# A helical minibinder against an Iurida venom toxin

We start with a helical minibinder of 75 residues, modelled with its third and fourth helices lying against a patch of loops on its target, a venom toxin from Iurida. Everything we will see, structures and binding outcomes alike, is an in silico prediction and has not been measured.

The toxin sequence, possibly one domain of a larger protein: MKYFIVLCLVSVTLAEEKSACQLHRERELAKEAIPGRLVPECEEDGSYKAMQCHSGGSRFCQCWGEDGTILTAPSTRLTACKCIREKATAEERGKHMVGVFVPDCEPDGTYLKKQCWPSTGHCWCADKDGNKVTEPTRSGVQCE

The starting binder: MRELREAIRRLPRRGKRRLRRRVKRLLRRMVRAVEDGADRESLRLYIDMLDQVEDEDLPDLVEAIVEFIRARFMQ

Backbone model:
Amino acid sequence: MKYFIVLCLVSVTLAEEKSACQLHRERELAKEAIPGRLVPECEEDGSYKAMQCHSGGSRFCQCWGEDGTILTAPSTRLTACKCIREKATAEERGKHMVGVFVPDCEPDGTYLKKQCWPSTGHCWCADKDGNKVTEPTRSGVQCE
Amino acid sequence: MRELREAIRRLPRRGKRRLRRRVKRLLRRMVRAVEDGADRESLRLYIDMLDQVEDEDLPDLVEAIVEFIRARFMQ
């Protein structure tokens, strides 16, 4: 009796030390390996990595939130997920706040070169990582 | 196959819809006939992906499906 109780307590404690991503990854790894299975990748802090890819060489990936929320359809055209995560976070915040900046993303997940903040009327040019390369202006901007 | 992907890419939207439907129908028949549980699971994954991907990714998905079928069911 007490022997099995100790084993149960150890098992529960070990599970509590793992993140949702780590448990999800373990479930997928316990399954038979198949072409196309998506085995989640986790950050060192236990959150989901932004880009999650199917196995099998087809290079189909998705952007996922830190909590594992799926943000995009599967695509072979994704090269980044930073903009898509920022956009999703900003859109969620915008449900409770007015005037939140929401970045615009390219289909490949990089930042559009031209970014605008409608509540201020300002636009600027950004690099593919979202860094401003021009000062915000209300007078129109042309990016290249 | 580059030629296959390009042919699919050129299809109008209506043609892409028909292609998705026809490929799904084939895969569903294969799910019923295949004995290997892992192969059935892969086939079901491709069926789900055919419902999810955008038209721009359809050529790559069909190529992946063809490669899977060839590798697993053709010598």

Let's walk along the interface. On binder helix 3, Glu41 rests on toxin Ile34 and forms a salt bridge with toxin Arg37. Binder Ser42 hydrogen-bonds to the backbone of toxin Pro35, and binder Leu45 lies over toxin Gly36. Further along, the binder's Met49, Gln52 and Val53 cover a patch made of the toxin's His54, Phe60 and Pro74.

On helix 4, the binder's acidic Glu56, Asp57 and Asp60 meet the toxin's Ser75, Thr76 and Arg77. Binder Asp60 and Leu61 also touch toxin Phe60, while binder Phe68 reaches toxin Pro35.

At each step we mutate the binder and compare the result with the current lead, the best design so far.

## Step 1: E41R, M49V and D60T

We begin with E41R, M49V and D60T together, and the variant is predicted to bind worse. It has no reliable docked structure, so we must reason from the original contacts. Arginine at 41 would face toxin Arg37 with a like charge. Valine has less reach than methionine toward toxin His54 and Phe60, and threonine removes the carboxylate beside toxin Thr76. Any of these could contribute, and we keep the starting design.

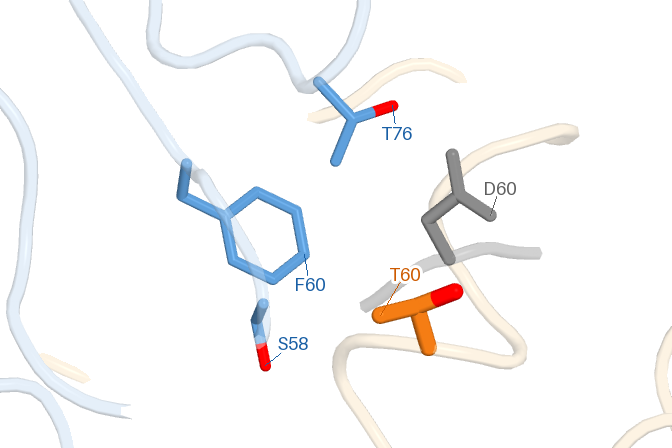
D60T beside toxin Ser58, Phe60 and Thr76, with the old side chain in gray, the new one in orange and the toxin's residues in blue. Throughout, dashed lines are the polar contacts of just the one model drawn; only those that persist from model to model count as bonds in the text.

## Step 2: S42Y, L45H and D57E

The combination of S42Y, L45H and D57E underperforms in silico, and its placement on the toxin is uncertain. Tyrosine is far bulkier than the serine that bonds to the backbone of toxin Pro35, and histidine brings a polar ring to toxin Gly36. Glutamate lengthens a side chain that already hydrogen-bonds to toxin Ser75 and Thr76 and pairs with Arg77. This step cannot separate those effects.

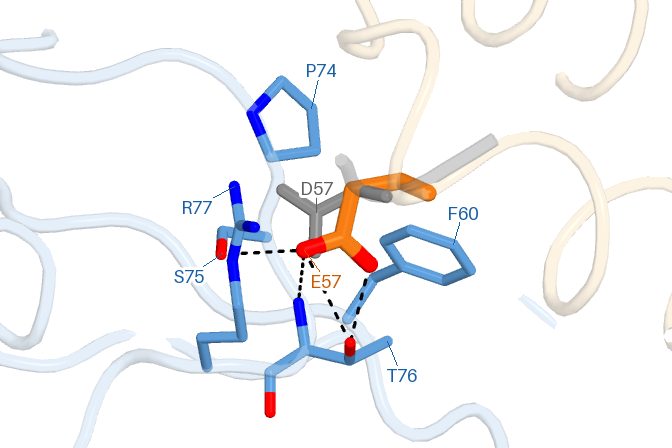
D57E with toxin Phe60, Pro74, Ser75, Thr76 and Arg77.

## Step 3: A38E, S42D and Y46F

Next come A38E, S42D and Y46F, which together are expected to reduce affinity. No dependable binding arrangement emerges. Binder Ala38 only grazes toxin Glu32 and Ile34, so glutamate there could bring two negative charges together. Aspartate at 42 normally cannot donate a hydrogen bond as serine does, and Y46F removes a hydroxyl from a ring at the edge of toxin Pro35. The share of each is unknown.

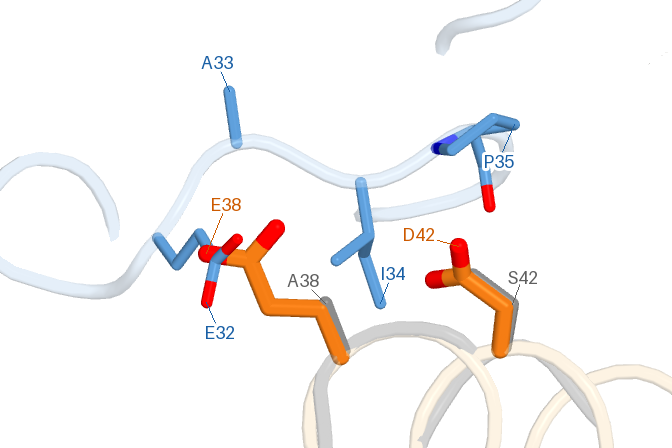
S42D and A38E near toxin Glu32, Ala33, Ile34 and Pro35, with the variant superimposed on the earlier design's pose.

## Step 4: A38G, E41D and E56Q

With A38G, E41D and E56Q we get a predicted loss, again without a trustworthy complex. Glycine removes the methyl group near toxin Glu32 and Ile34, and glutamine neutralizes an acid beside toxin Arg77. Aspartate at 41 keeps its charge but may be too short to reach toxin Ile34 and Arg37 as glutamate does. We cannot single out a cause.

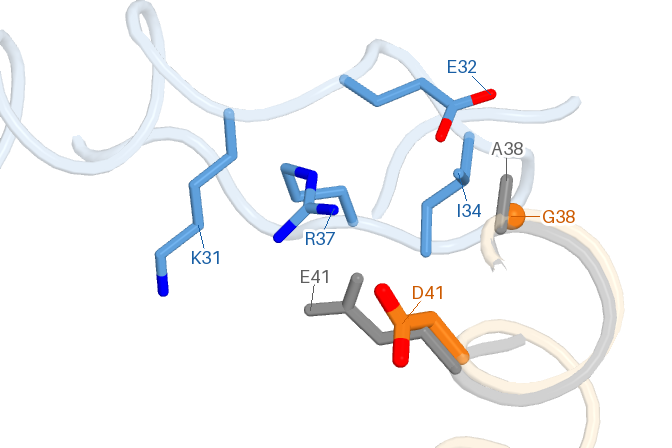
E41D and A38G alongside toxin Lys31, Glu32, Ile34 and Arg37.

## Step 5: A38K

A38K on its own leaves predicted binding about the same. Where alanine makes only glancing contact, lysine lies against toxin Glu32 and Ile34 and forms a salt bridge with Glu32. Why no benefit? Perhaps pairing charges at the rim barely repays the cost of displacing water and restraining a flexible side chain. The starting design remains the current lead.

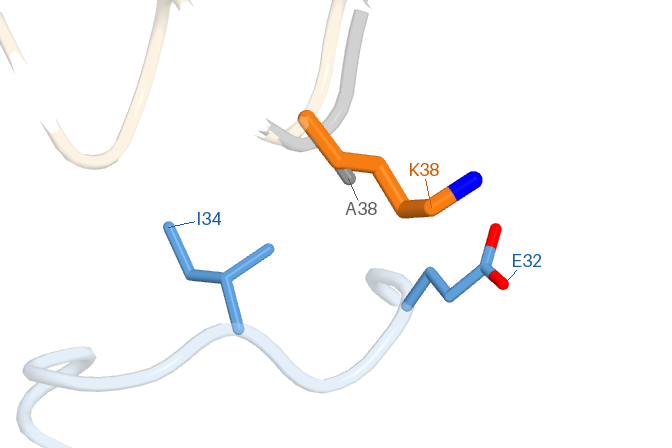
A38K next to toxin Glu32 and Ile34.

## Step 6: D57E

Now D57E appears alone, and it is predicted to weaken binding. The variant cannot be placed with confidence. Aspartate bonds to toxin Ser75 and Thr76, including the Thr76 backbone, while holding a salt bridge with Arg77. Glutamate has the same charge and just one more methylene, so this site appears to depend on exact geometry. This mutation could be enough to explain step 2, though that does not clear its companions.

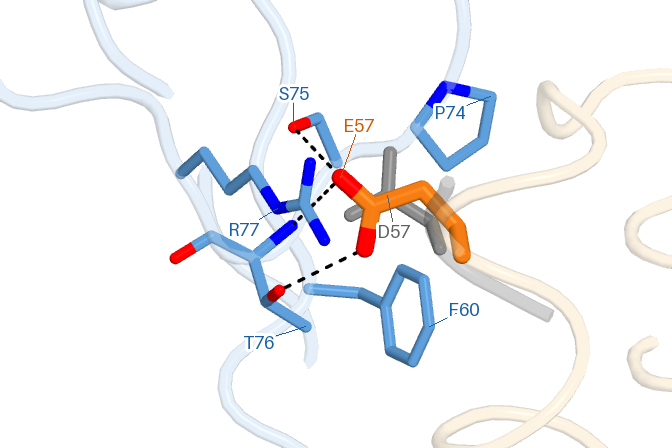
D57E among toxin Phe60, Pro74, Ser75, Thr76 and Arg77.

## Step 7: A38G and L61M

Pairing A38G with L61M gives a large predicted gain. The mutated positions keep much the same contacts: binder Gly38 skims toxin Glu32 and Ile34, and binder Met61 rests on toxin Phe60 as leucine did. The visible difference is at binder Leu45, which now also meets toxin Ile34 and Arg37.

A smaller residue at 38 might let helix 3 settle differently, or flexible methionine might fit the aromatic ring better. Neither mutation is isolated, so the credit goes to the pair, and both enter the current lead.

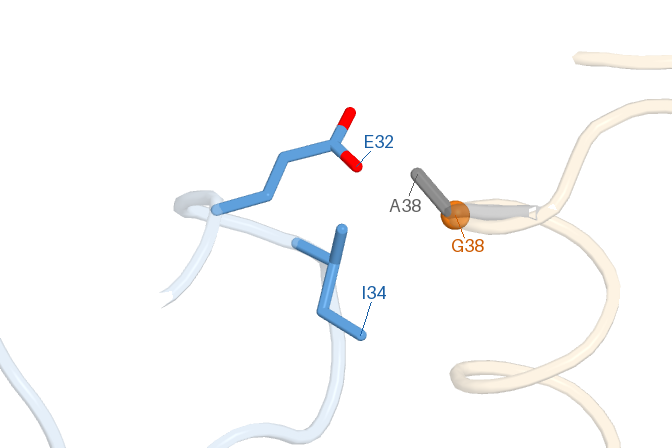
A38G beside toxin Glu32 and Ile34.

## Step 8: L45I

L45I is predicted to bind better, and we carry it forward. Leucine touches toxin Ile34, Gly36 and Arg37, whereas isoleucine retains only Gly36, so the contacts alone do not explain the gain. Glycine leaves the toxin's backbone exposed, and isoleucine, which branches closer to its own backbone, may fit that surface more snugly.

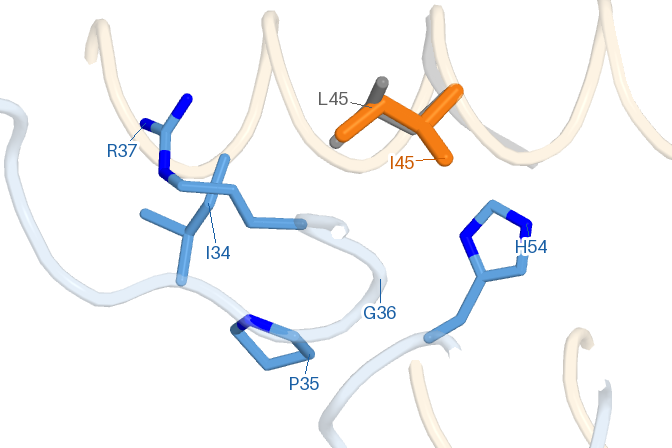
L45I against toxin Ile34, Pro35, Gly36, Arg37 and His54.

## Step 9: I45Y and D57A

Together, I45Y and D57A are expected to reduce affinity sharply, and no clear pose remains. Tyrosine puts a large ring where isoleucine lies against toxin Gly36. Alanine removes the carboxylate that engages toxin Ser75, Thr76 and Arg77. Both positions have already proved sensitive, and either mutation could dominate.

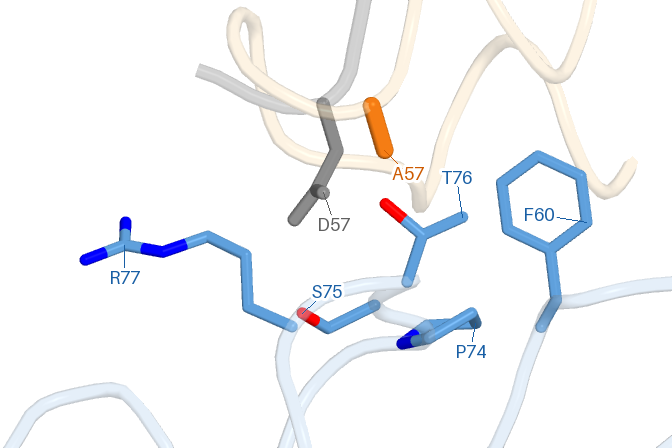
D57A facing toxin Phe60, Pro74, Ser75, Thr76 and Arg77.

## Step 10: E56Q

E56Q performs about as well as the current lead in silico. Glutamate lies against toxin Arg77 and hydrogen-bonds to it through the binder's backbone. Glutamine also packs and hydrogen-bonds there, while binder Met49 loses contact with toxin Pro74. The negative charge at 56 therefore seems dispensable, perhaps because binder Asp57 supplies the salt bridge. With nothing gained, we keep Glu56.

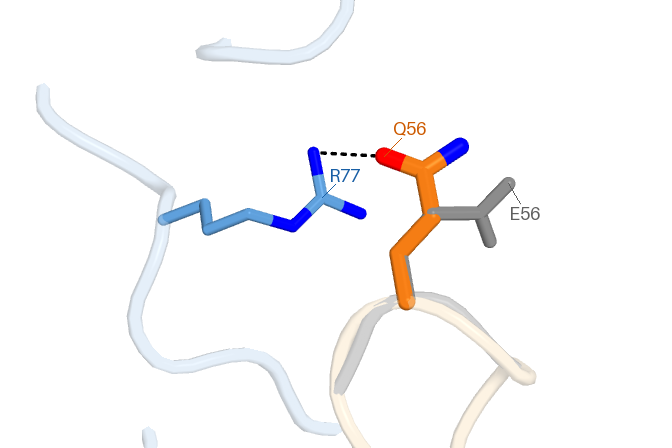
E56Q beside toxin Arg77.

## Step 11: S42A and Y46N

The pair S42A and Y46N is predicted to bind worse. Alanine gives up serine's hydrogen bond to the backbone of toxin Pro35 and only brushes Ile34 and Pro35. Asparagine loses even the light contact that tyrosine has with toxin Pro35 and Gly36. The missing hydrogen bond is a plausible cause, but the missing ring may matter too.

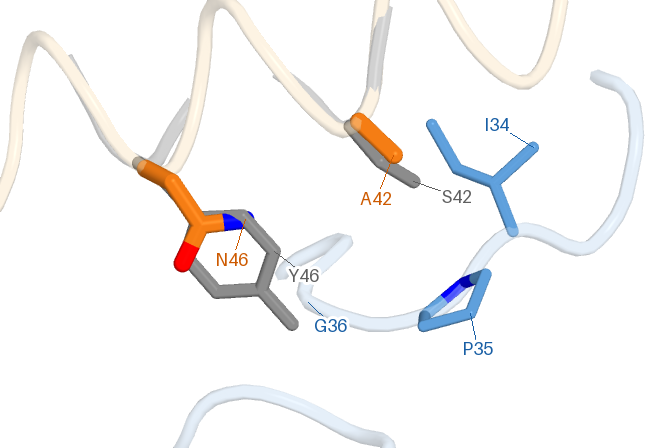
S42A and Y46N near toxin Ile34, Pro35 and Gly36.

## Step 12: M49G

M49G brings a large predicted loss and leaves the binding mode unresolved. Methionine spans toxin His54, Phe60 and Pro74, its long nonpolar side chain well suited to lying among rings. Glycine would empty that space and may also loosen helix 3. Since this is a single mutation, we have good evidence that binder Met49 matters to the modelled interface.

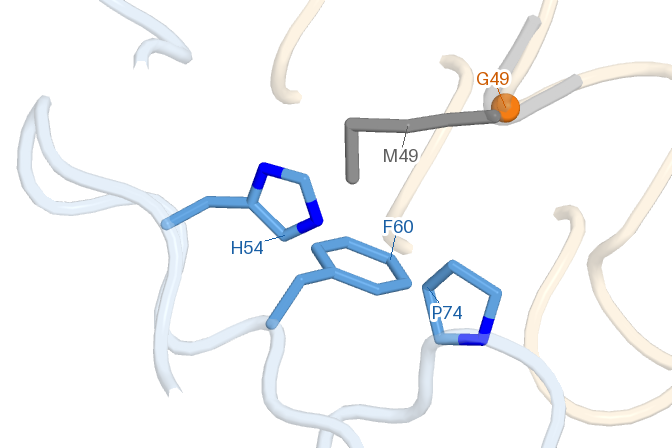
M49G with toxin His54, Phe60 and Pro74, the variant overlaid on the earlier design's pose.

## Step 13: I45Q

I45Q underperforms by a wide margin in silico, with no convincing complex to inspect. The isoleucine it replaces presents a nonpolar surface to toxin Gly36. Glutamine's amide would need hydrogen-bond partners to make up for leaving water, and it may find none in this spot.

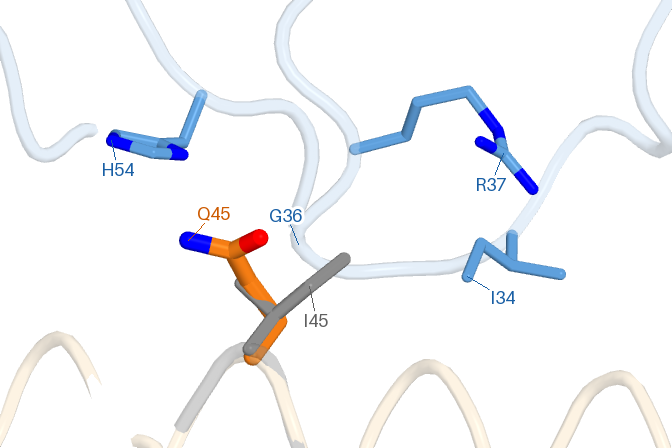
I45Q near toxin Ile34, Gly36, Arg37 and His54.

## Step 14: Y46R and D57H

Y46R with D57H is predicted to weaken binding greatly, and the docking is again uncertain. Arginine introduces a charge where tyrosine skirts toxin Pro35 and Gly36. Histidine replaces the compact acid at toxin Ser75, Thr76 and Arg77 with a mostly neutral ring. Step 6 makes position 57 a natural suspect, although the two mutations are not separated here.

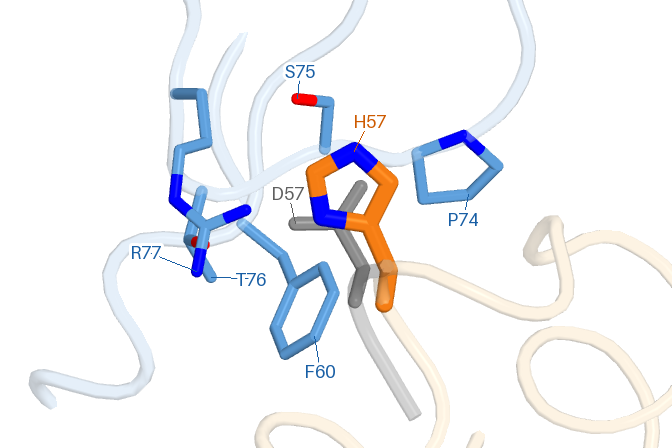
D57H beside toxin Phe60, Pro74, Ser75, Thr76 and Arg77.

## Step 15: L19I, Y46F and E56D

The trio L19I, Y46F and E56D outperforms the current lead in silico, so all three are carried forward. Position 19, on binder helix 2, has no lasting contact with the toxin before or after. Phe46 still grazes toxin Pro35 but no longer Gly36. Asp56 preserves both the packing and the backbone hydrogen bond with toxin Arg77. These small differences do not explain the gain, and we cannot assign it to any one mutation.

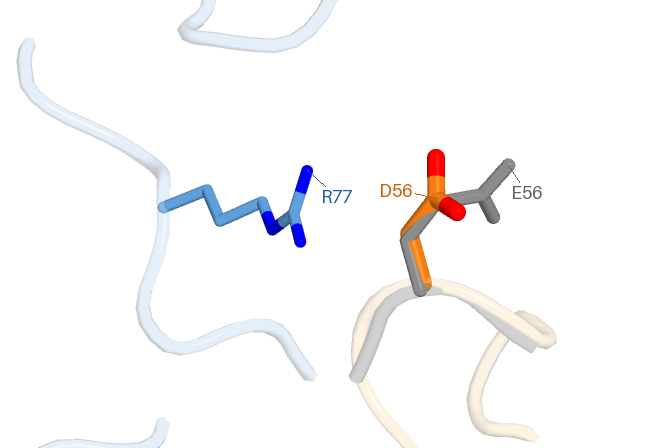
E56D next to toxin Arg77.

## Step 16: R2E and A64F

R2E and A64F together produce no clear change in predicted binding. Position 2, on binder helix 1, makes no persistent contact either way. On helix 4, alanine only just reaches toxin Ser58, while phenylalanine lies against toxin Gly56, Ser58 and Phe60. Binder Phe46 also closes onto toxin Pro35. The broader interface earns this pair no advantage, and the current lead stands.

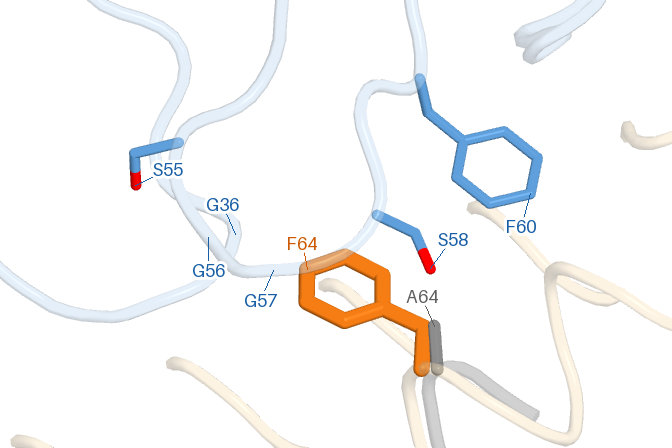
A64F with toxin Gly36, Ser55, Gly56, Gly57, Ser58 and Phe60.

## Step 17: D57R

D57R is expected to reduce affinity. This time we can inspect the complex: arginine still touches toxin Ser75 and Arg77 and hydrogen-bonds to Thr76. But the bonds to Ser75 and the Thr76 backbone disappear, along with the contact to toxin Phe60, and the salt bridge becomes a close approach of positive charges. Binder Met49 also loses its packing on toxin Pro74, and binder Asp56 on toxin Arg77. Taken with D57E, this suggests that both charge and length matter.

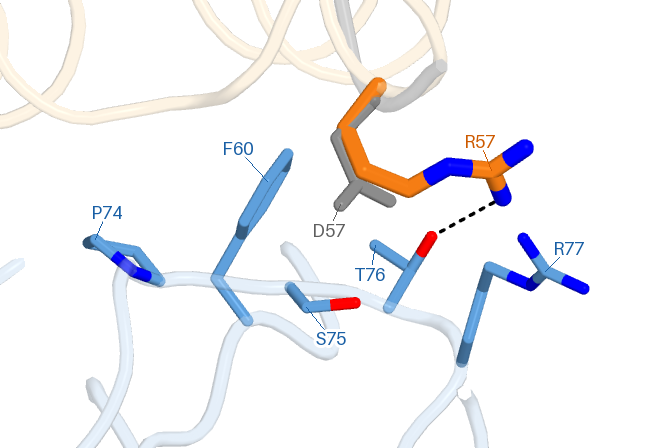
D57R among toxin Phe60, Pro74, Ser75, Thr76 and Arg77.

## Step 18: M1S, R14E and A64F

With M1S, R14E and A64F, predicted affinity is essentially unchanged. The binder's first residue and position 14 on helix 2 have no stable contact with the toxin in either form. Phe64 again meets toxin Gly56, Ser58 and Phe60, and binder Phe46 again settles on toxin Pro35. Seeing this with different companions suggests that the ring is tolerated but adds little, so we retain the current lead.

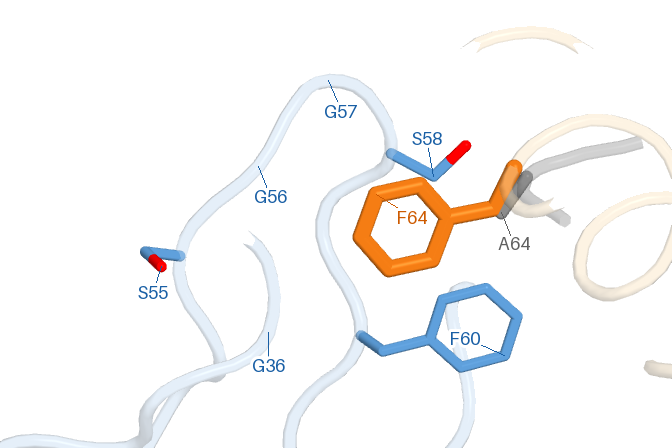
A64F near toxin Gly36, Ser55, Gly56, Gly57, Ser58 and Phe60.

## Step 19: I45V

I45V gives a predicted loss, so isoleucine stays. Valine still sits on toxin Gly36 and has the same branching near the backbone, but it is one carbon smaller and probably fills the space less well. Since leucine also trails isoleucine, both shape and volume seem to count.

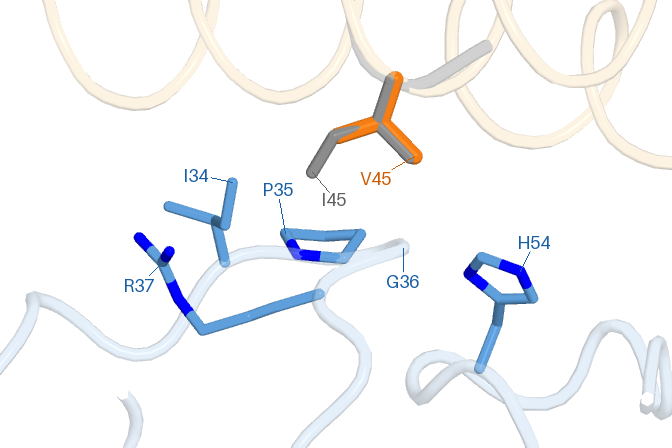
I45V against toxin Ile34, Pro35, Gly36, Arg37 and His54.

## The resulting design

The best design is the one from step 15, carrying L19I, A38G, L45I, Y46F, E56D and L61M. It is predicted to bind far better than the start, with a confidently modelled interface.

Its sequence: MRELREAIRRLPRRGKRRIRRRVKRLLRRMVRAVEDGGDRESLRIFIDMLDQVEDDDLPDMVEAIVEFIRARFMQ

Binder Glu41 still rests on toxin Ile34, though its salt bridge with Arg37 is gone. Some like charges also sit close together: binder Arg9 near toxin Arg77, and binder Asp36 near toxin Glu32.

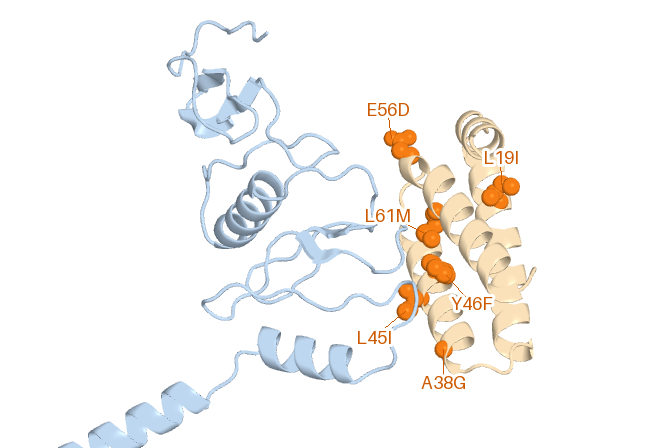
The whole final complex, with the toxin in pale blue, the binder in pale orange and side chains that differ from the start as orange spheres.

## What this toxin wants from a binder

The predictions favor a short acid, binder Asp57, against the toxin's Ser75, Thr76 and Arg77. Both a longer acid and a positive charge underperform there. Neighbouring position 56 is more forgiving and accommodates glutamate, glutamine or aspartate.

They also favor well-fitted nonpolar side chains on helix 3. Binder Met49 covers toxin His54, Phe60 and Pro74, and stripping that side chain is costly. Over toxin Gly36, binder Ile45 is preferred to leucine, valine and especially polar glutamine.

Binder Ser42, bonded to the backbone of toxin Pro35, looks worth keeping, as do Glu41 and Asp60, though each was changed only alongside other mutations. Likewise, the predictions support Gly38 and Met61 as a pair, and Ile19, Phe46 and Asp56 as a group.

Finally, avoid judging a mutation by how much contact it adds. A salt bridge from binder position 38 and an aromatic ring at 64 bring no clear predicted gain. What the predictions reward is the fit of the side chains already facing the toxin's loops.